User: The target is a YopX protein domain-containing protein from Coprococcus: MREILFKAKRESNRKWVEGYYYKENFLTGKSVQHFIRGKDDTDYVVCGETVSQYTGFQDRSDNPIFENDILSVETTSDNGVEKREYIVYFGKSGQWYTVSNDADRDNVLLSTLLHKRAIFLKVTGNTFDEAEKMAHEWLMNFSDKHKLYSAK
The starting nanobody, numbered sequentially along its chain, is: QVQLQESGGGLVQAGGSLRLSCTVSGRTFSISAMGWFRQAAGKGREFVAAMRLFDGRTYHTDSVKGRFTISKDSAKNTMYLQMNSLKPEDTAVYYCAHARHPGFIYDPDFYPNWGQGTQVTVSS

Predicted structure:
Amino acid sequence: MREILFKAKRESNRKWVEGYYYKENFLTGKSVQHFIRGKDDTDYVVCGETVSQYTGFQDRSDNPIFENDILSVETTSDNGVEKREYIVYFGKSGQWYTVSNDADRDNVLLSTLLHKRAIFLKVTGNTFDEAEKMAHEWLMNFSDKHKLYSAK
Amino acid sequence: QVQLQESGGGLVQAGGSLRLSCTVSGRTFSISAMGWFRQAAGKGREFVAAMRLFDGRTYHTDSVKGRFTISKDSAKNTMYLQMNSLKPEDTAVYYCAHARHPGFIYDPDFYPNWGQGTQVTVSS
Repeated sequence: MREILFKAKRESNRKWVEGYYYKENFLTGKSVQHFIRGKDDTDYVVCGETVSQYTGFQDRSDNPIFENDILSVETTSDNGVEKREYIVYFGKSGQWYTVSNDADRDNVLLSTLLHKRAIFLKVTGNTFDEAEKMAHEWLMNFSDKHKLYSAK
Repeated sequence: QVQLQESGGGLVQAGGSLRLSCTVSGRTFSISAMGWFRQAAGKGREFVAAMRLFDGRTYHTDSVKGRFTISKDSAKNTMYLQMNSLKPEDTAVYYCAHARHPGFIYDPDFYPNWGQGTQVTVSS
């Protein structure tokens, strides 16, 4: 049976948690809360924007590949070692795709990318982690406590 | 380095429509997010709508859902905000914003690149 898994960032500490995703709607309010139930049967309040689905694929180090993950791929070409980064996303066709962070590349199926002859192919990041890294660099210029990490 | 230029603002009567444009120049990143924010007089910047450029996924604040539509024309490197059924409370300066890595879509602090803004005024 294919594993159904999600990850999301906890609101309390912005760390990733994996498990079963669900949400609750409050009848008297307009607010929605998002949860991950971990393998420890704990319900974590998570940032809904960060909810990411497991693709069912693994990188060459057997790491699970999730939606919004960044794959680093190194290949050998006539010009030496070529390095590229790809973002994993769910396409309108109902398949998992990747897109290079170079503007001129077409989308590639995740399955096609994983069969590429490469000397390195590994999950090395996630788009939400990169966004926090950039925001953190801005905030350090003020030497103050950081409100940039609050989820909305 | 990304540069943004808004256009299409103006004065319109309540119930009317406008289409805002944001033309992107400089290095374009297929993994980017772009958004529209607005700032009414005496208030902070408020999220309006956004799009992830690589998969076209869109986001709208509740107050504009069903009235505003975000779209793009990749051949022209242009993002649009179609604003229908305009109300006086939509009066604001509208800003186009760009983030290299799509992340916290609703938060202006996560968009490092901004246009100069275009005024939208909706008269009653």
Where does it sit?

Expert: CDR1 and CDR2 meet the target's strands around I87, Y89 and V99 and the adjoining loop at N101. CDR3 lies across helical target residues E49, T50 and T127 to A135. All structures and binding outcomes here come from a model, and none is measured.

User: What happens with F104R and D109P in CDR3?

Expert: The variant comes out far behind in the prediction, with no reliable placement. F104 originally rests against target T50, F128 and E132, while D109 only grazes target W138. Losing the ring or constraining the loop with proline could each be responsible.

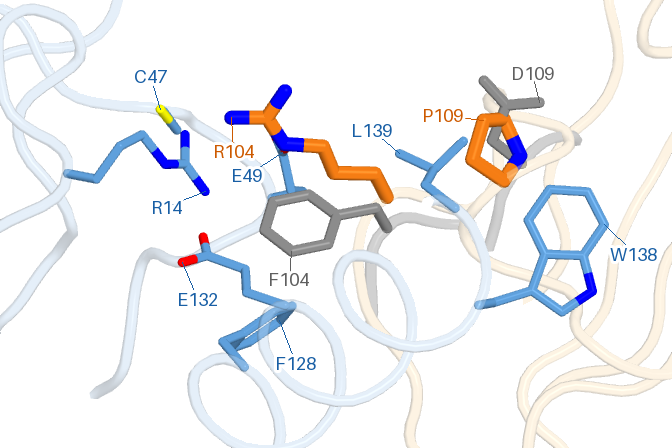
F104R and D109P near target E49, F128, E132 and W138, with old side chains gray, new ones orange and target residues blue. Here and below, any dashes link polar atoms that lie close in one sampled model; some don't hold up in repeat predictions, and the text doesn't count them.

User: And D55T in CDR2 with F110G in CDR3?

Expert: This pair falls far behind in the prediction, and its position is uncertain. D55 normally touches target Y89, and F110 covers target A131, E132 and A135. Glycine leaves nothing to cover that helix, though its effect cannot be separated from threonine's.

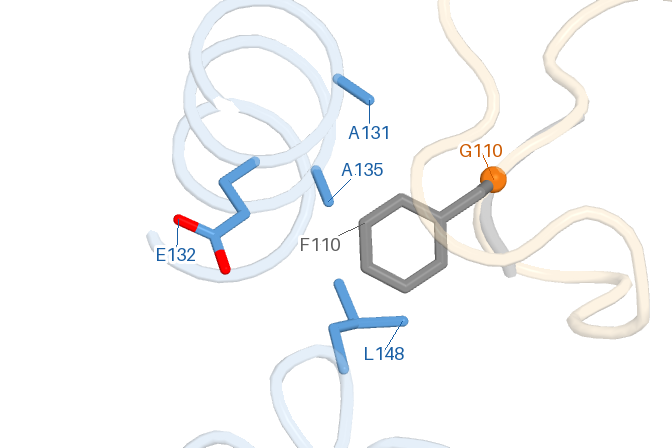
F110G, overlaid on the parent's pose, near target A131, E132 and A135.

User: What about I31F in CDR1 with I105V in CDR3?

Expert: The prediction puts it ahead, so it becomes the parent sequence, the best so far on which further changes are made. F31 keeps isoleucine's contacts with target I87 and N101 and adds S100. V105 lacks the backbone hydrogen bond from I105 to target E49. The broader ring may explain the gain, but neither change is tested alone.

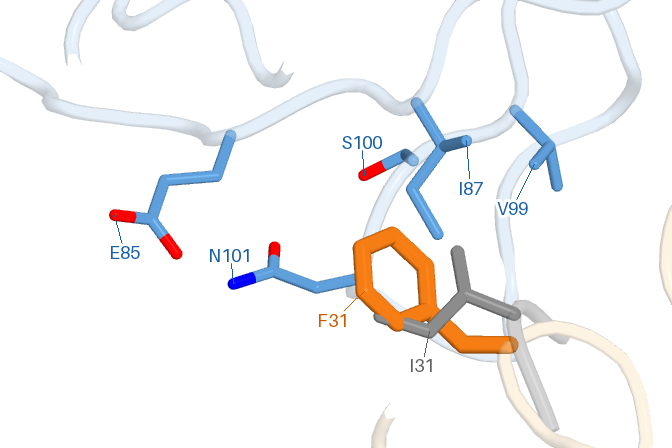
I31F beside target I87, S100 and N101.

User: How does F104N fare alone?

Expert: It comes out far behind in the prediction, without a dependable pose. The parent's F104 spans target C47, E49, T50, F128 and E132. Small, polar asparagine probably cannot fill that space.

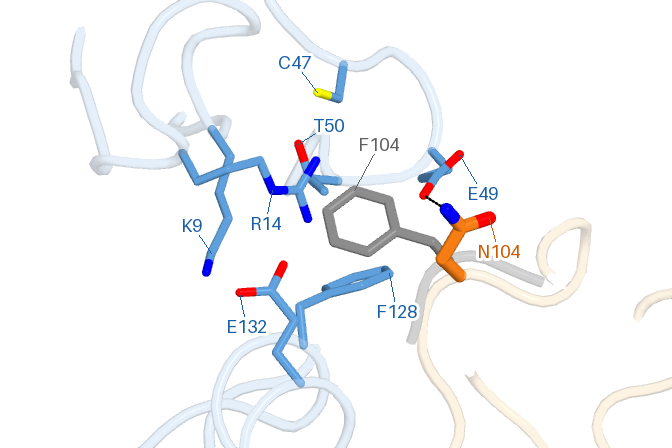
F104N among target C47, E49, T50, F128 and E132.

User: And D55Y with the CDR3 change D109N?

Expert: The variant lands far behind in the prediction and has no convincing placement. In the parent sequence, D55 touches target Y89 and D109 brushes target A135. Both changes remove a negative charge and tyrosine adds bulk, but these modest contacts do not explain the loss.

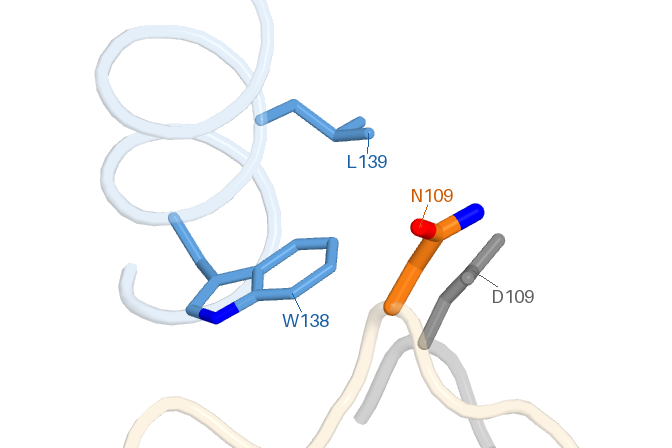
D109N near target W138 and L139.

User: What does F104Y do?

Expert: It comes out ahead in the prediction and is carried forward. The ring loses target C47 but retains E49, T50, F128 and E132, and now hydrogen-bonds to E132. Binder F31 also gains target Y86. Tyrosine seems suited to a patch with both an aromatic neighbor and an acidic partner.

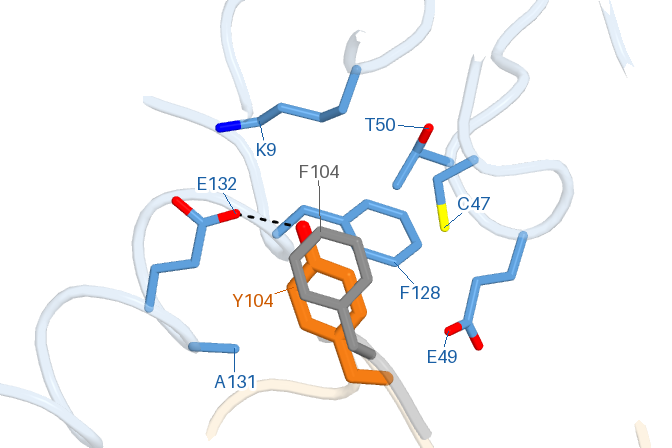
F104Y beside target E49, T50, F128 and E132.

User: What about A99S and Y106F, both in CDR3?

Expert: Together they come out behind in the prediction. Neither alanine nor serine at binder position 99 consistently reaches the target, and either ring at 106 lies against target E49. The contacts leave the setback unexplained.

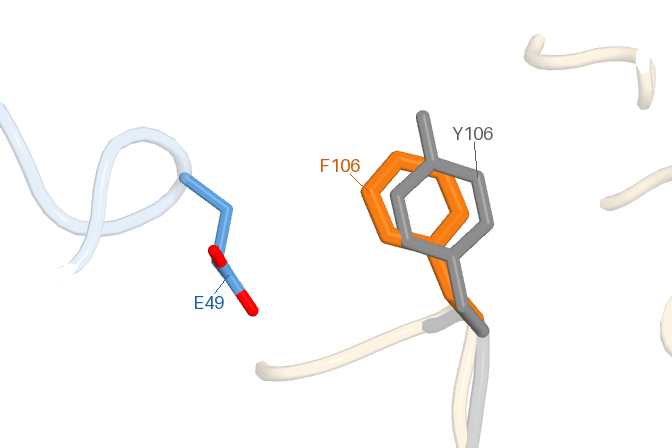
Y106F next to target E49.

User: And R100H with P102D in the same loop?

Expert: The prediction leaves this variant far behind, with no trustworthy pose. The parent's R100 leans on target M134, and P102 on target T127. Histidine has less reach, and aspartate brings negative charge toward an acidic region, so either could hurt.

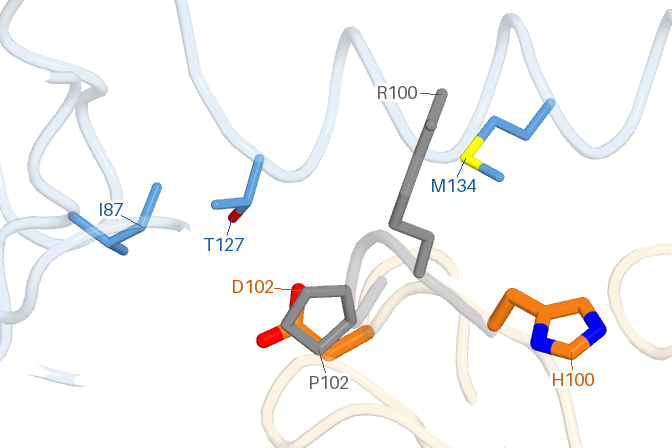
R100H and P102D near target I87, T127 and M134.

User: How about D55E with D109T?

Expert: It comes out about level in the prediction, and the parent sequence stays. E55 still touches target Y89, T109 still skims target A135, and binder F31 adds target V99. The preserved acid may matter at 55, but every change there has a partner.

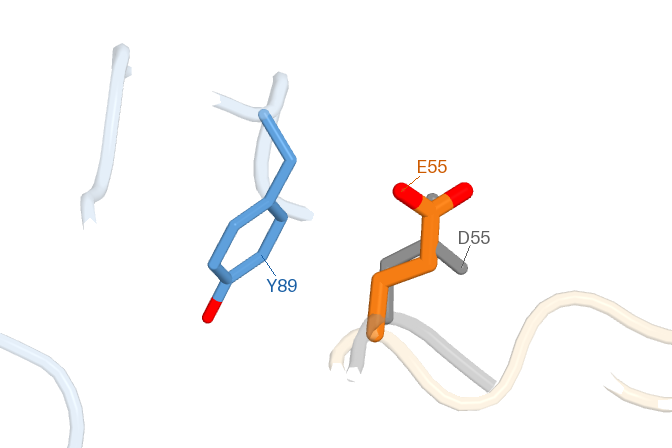
D55E beside target Y89.

User: What if P102S accompanies Y106F?

Expert: This variant comes out far ahead in the prediction and becomes the parent sequence. Where proline rests against target T127, S102 makes a backbone hydrogen bond. F106 stays against target E49. Binder S30 gains target V99 and F31 gains target I70, while F54 loses target V99 and Y104 stops packing against target E49. Serine may let the loop settle better, but Y106F's share is unknown.

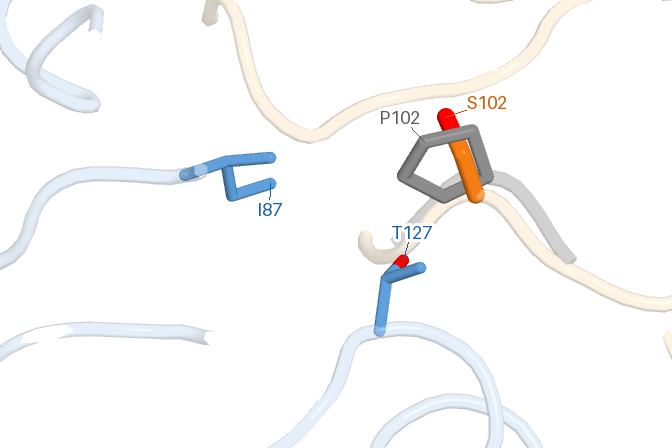
P102S near target I87 and T127.

User: And F31W with F106E?

Expert: The two come out roughly even with the parent sequence in the prediction and are not kept. W31 retains phenylalanine's contacts, adds target S100 and hydrogen-bonds to the backbone of target V99, which binder S30 stops touching. E106 loses target E49, perhaps through charge repulsion. Gains and losses may cancel.

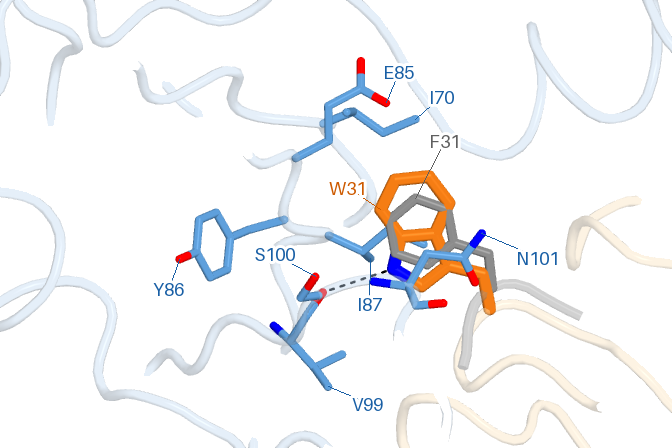
W31 from the F31W change among target I70, I87, V99, S100 and N101.

User: What about F31M alone?

Expert: Methionine comes out behind in the prediction. It keeps target I70, I87 and N101, including the backbone hydrogen bond, but trades E85 and Y86 for E130. Binder H101 adds target A131. A flexible chain probably covers this strand surface less well than a flat ring.

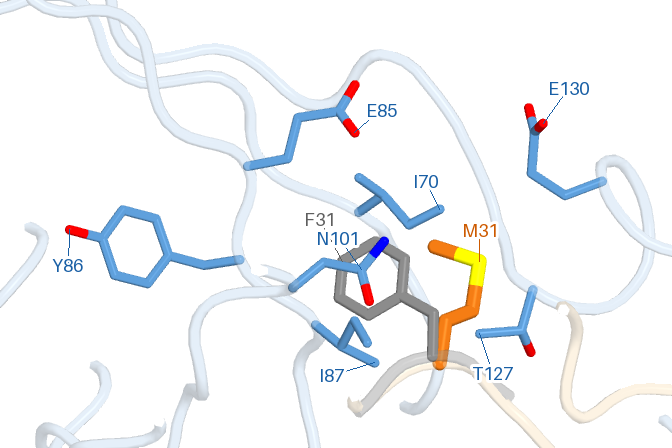
F31M near target I70, E85, Y86, I87, N101 and E130.

User: How do S30G in CDR1 and Y104P fare?

Expert: They fall far behind in the prediction, and the model cannot place the variant with confidence. The parent's S30 touches target V99 and hydrogen-bonds with S100 and N101. Y104 covers target T50, F128 and E132, with hydrogen bonds to E132 and, through its backbone, E49. Glycine removes a hydroxyl and proline removes both an aromatic ring and a backbone donor, so both anchors may suffer.

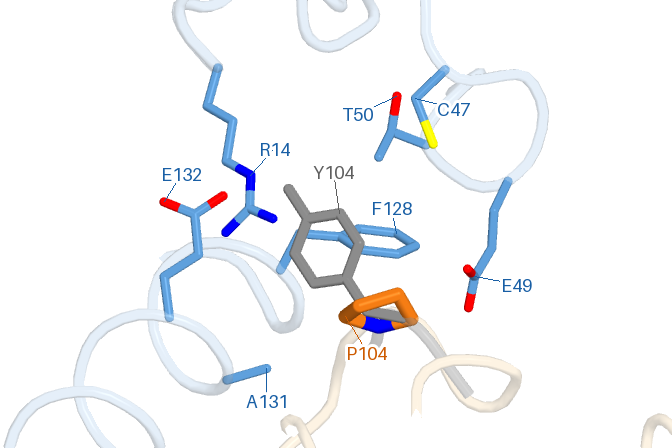
Y104P, overlaid on the parent's pose, near target E49, T50, F128 and E132.

User: And H101F with S102P in CDR3?

Expert: The variant comes out far behind in the prediction. F101 adds target A131 to histidine's E130 and M134, but P102 loses the hold on target T127. Binder Y104 packs against target E49 again, while F29 and S30 lose contacts with target N101, and S30 also leaves V99. A stiffer CDR3 may shift the whole nanobody, though either change could contribute.

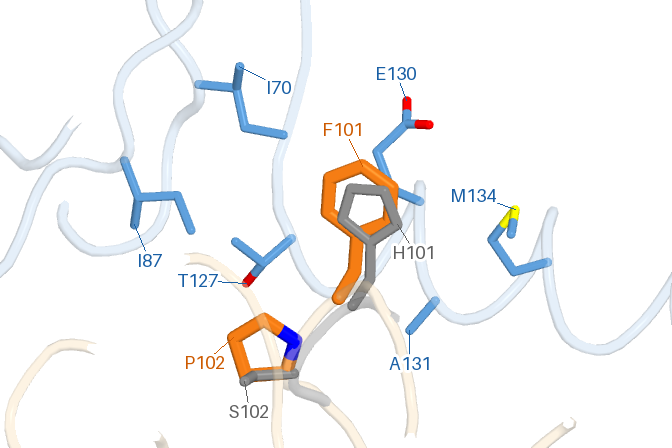
H101F and S102P near target T127, E130, A131 and M134.

User: What about R27M with F31R in CDR1?

Expert: The prediction places it behind. R27's faint contact with target A103 disappears. R31 forms salt bridges with target E85 and E130 but loses I70, Y86 and the backbone hydrogen bond to N101. Other contacts rearrange too: binder R57 pairs with target E67, while S102 loses its bond to target T127. The new charge pairs apparently fail to offset the losses.

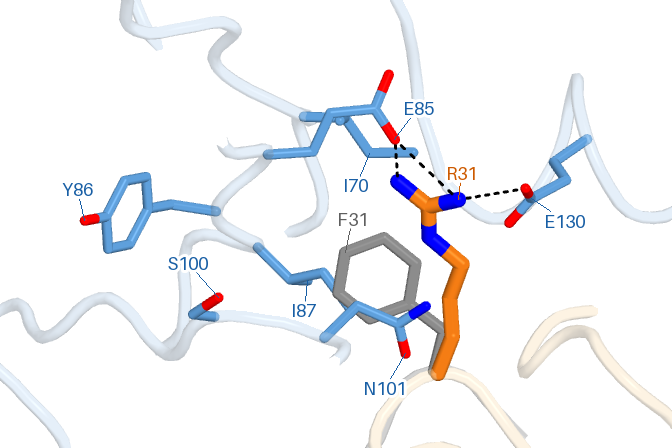
F31R among target I70, E85, I87, N101 and E130.

User: Which design is best overall?

Expert: The one carrying I31F, P102S, F104Y, I105V and Y106F, which comes out far ahead of the start in the prediction, with a confidently modelled interface: QVQLQESGGGLVQAGGSLRLSCTVSGRTFSFSAMGWFRQAAGKGREFVAAMRLFDGRTYHTDSVKGRFTISKDSAKNTMYLQMNSLKPEDTAVYYCAHARHSGYVFDPDFYPNWGQGTQVTVSS

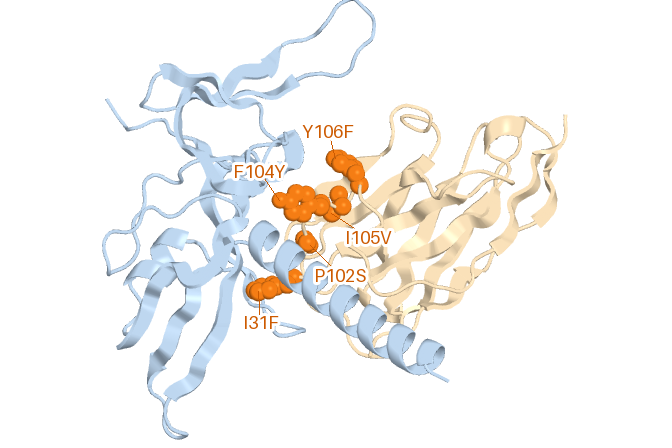
The final complex, with the target pale blue, the binder pale orange and side chains that differ from the start as orange spheres.

User: What does this target want from a binder?

Expert: The predictions favor two aromatic anchors, both supported by single changes: phenylalanine at binder position 31, over target I70 and E85 to I87, and tyrosine at 104, against target T50 and F128 and hydrogen-bonded to E132. Tryptophan may also serve at 31.

With less certain individual credit, they favor serines at 30 and 102, hydrogen-bonding near target N101 and T127, an acid at 55 beside target Y89, and F110 across the target's A131 to A135 helix. Binder R100 and H101 meet target M134, while R52 and F54 hold target N68 and Y89, respectively.

They disfavor methionine at 31 and asparagine at 104. Paired changes also caution against arginine at either anchor, proline at 102 or 104, aspartate at 102, and glycine at 30 or 110.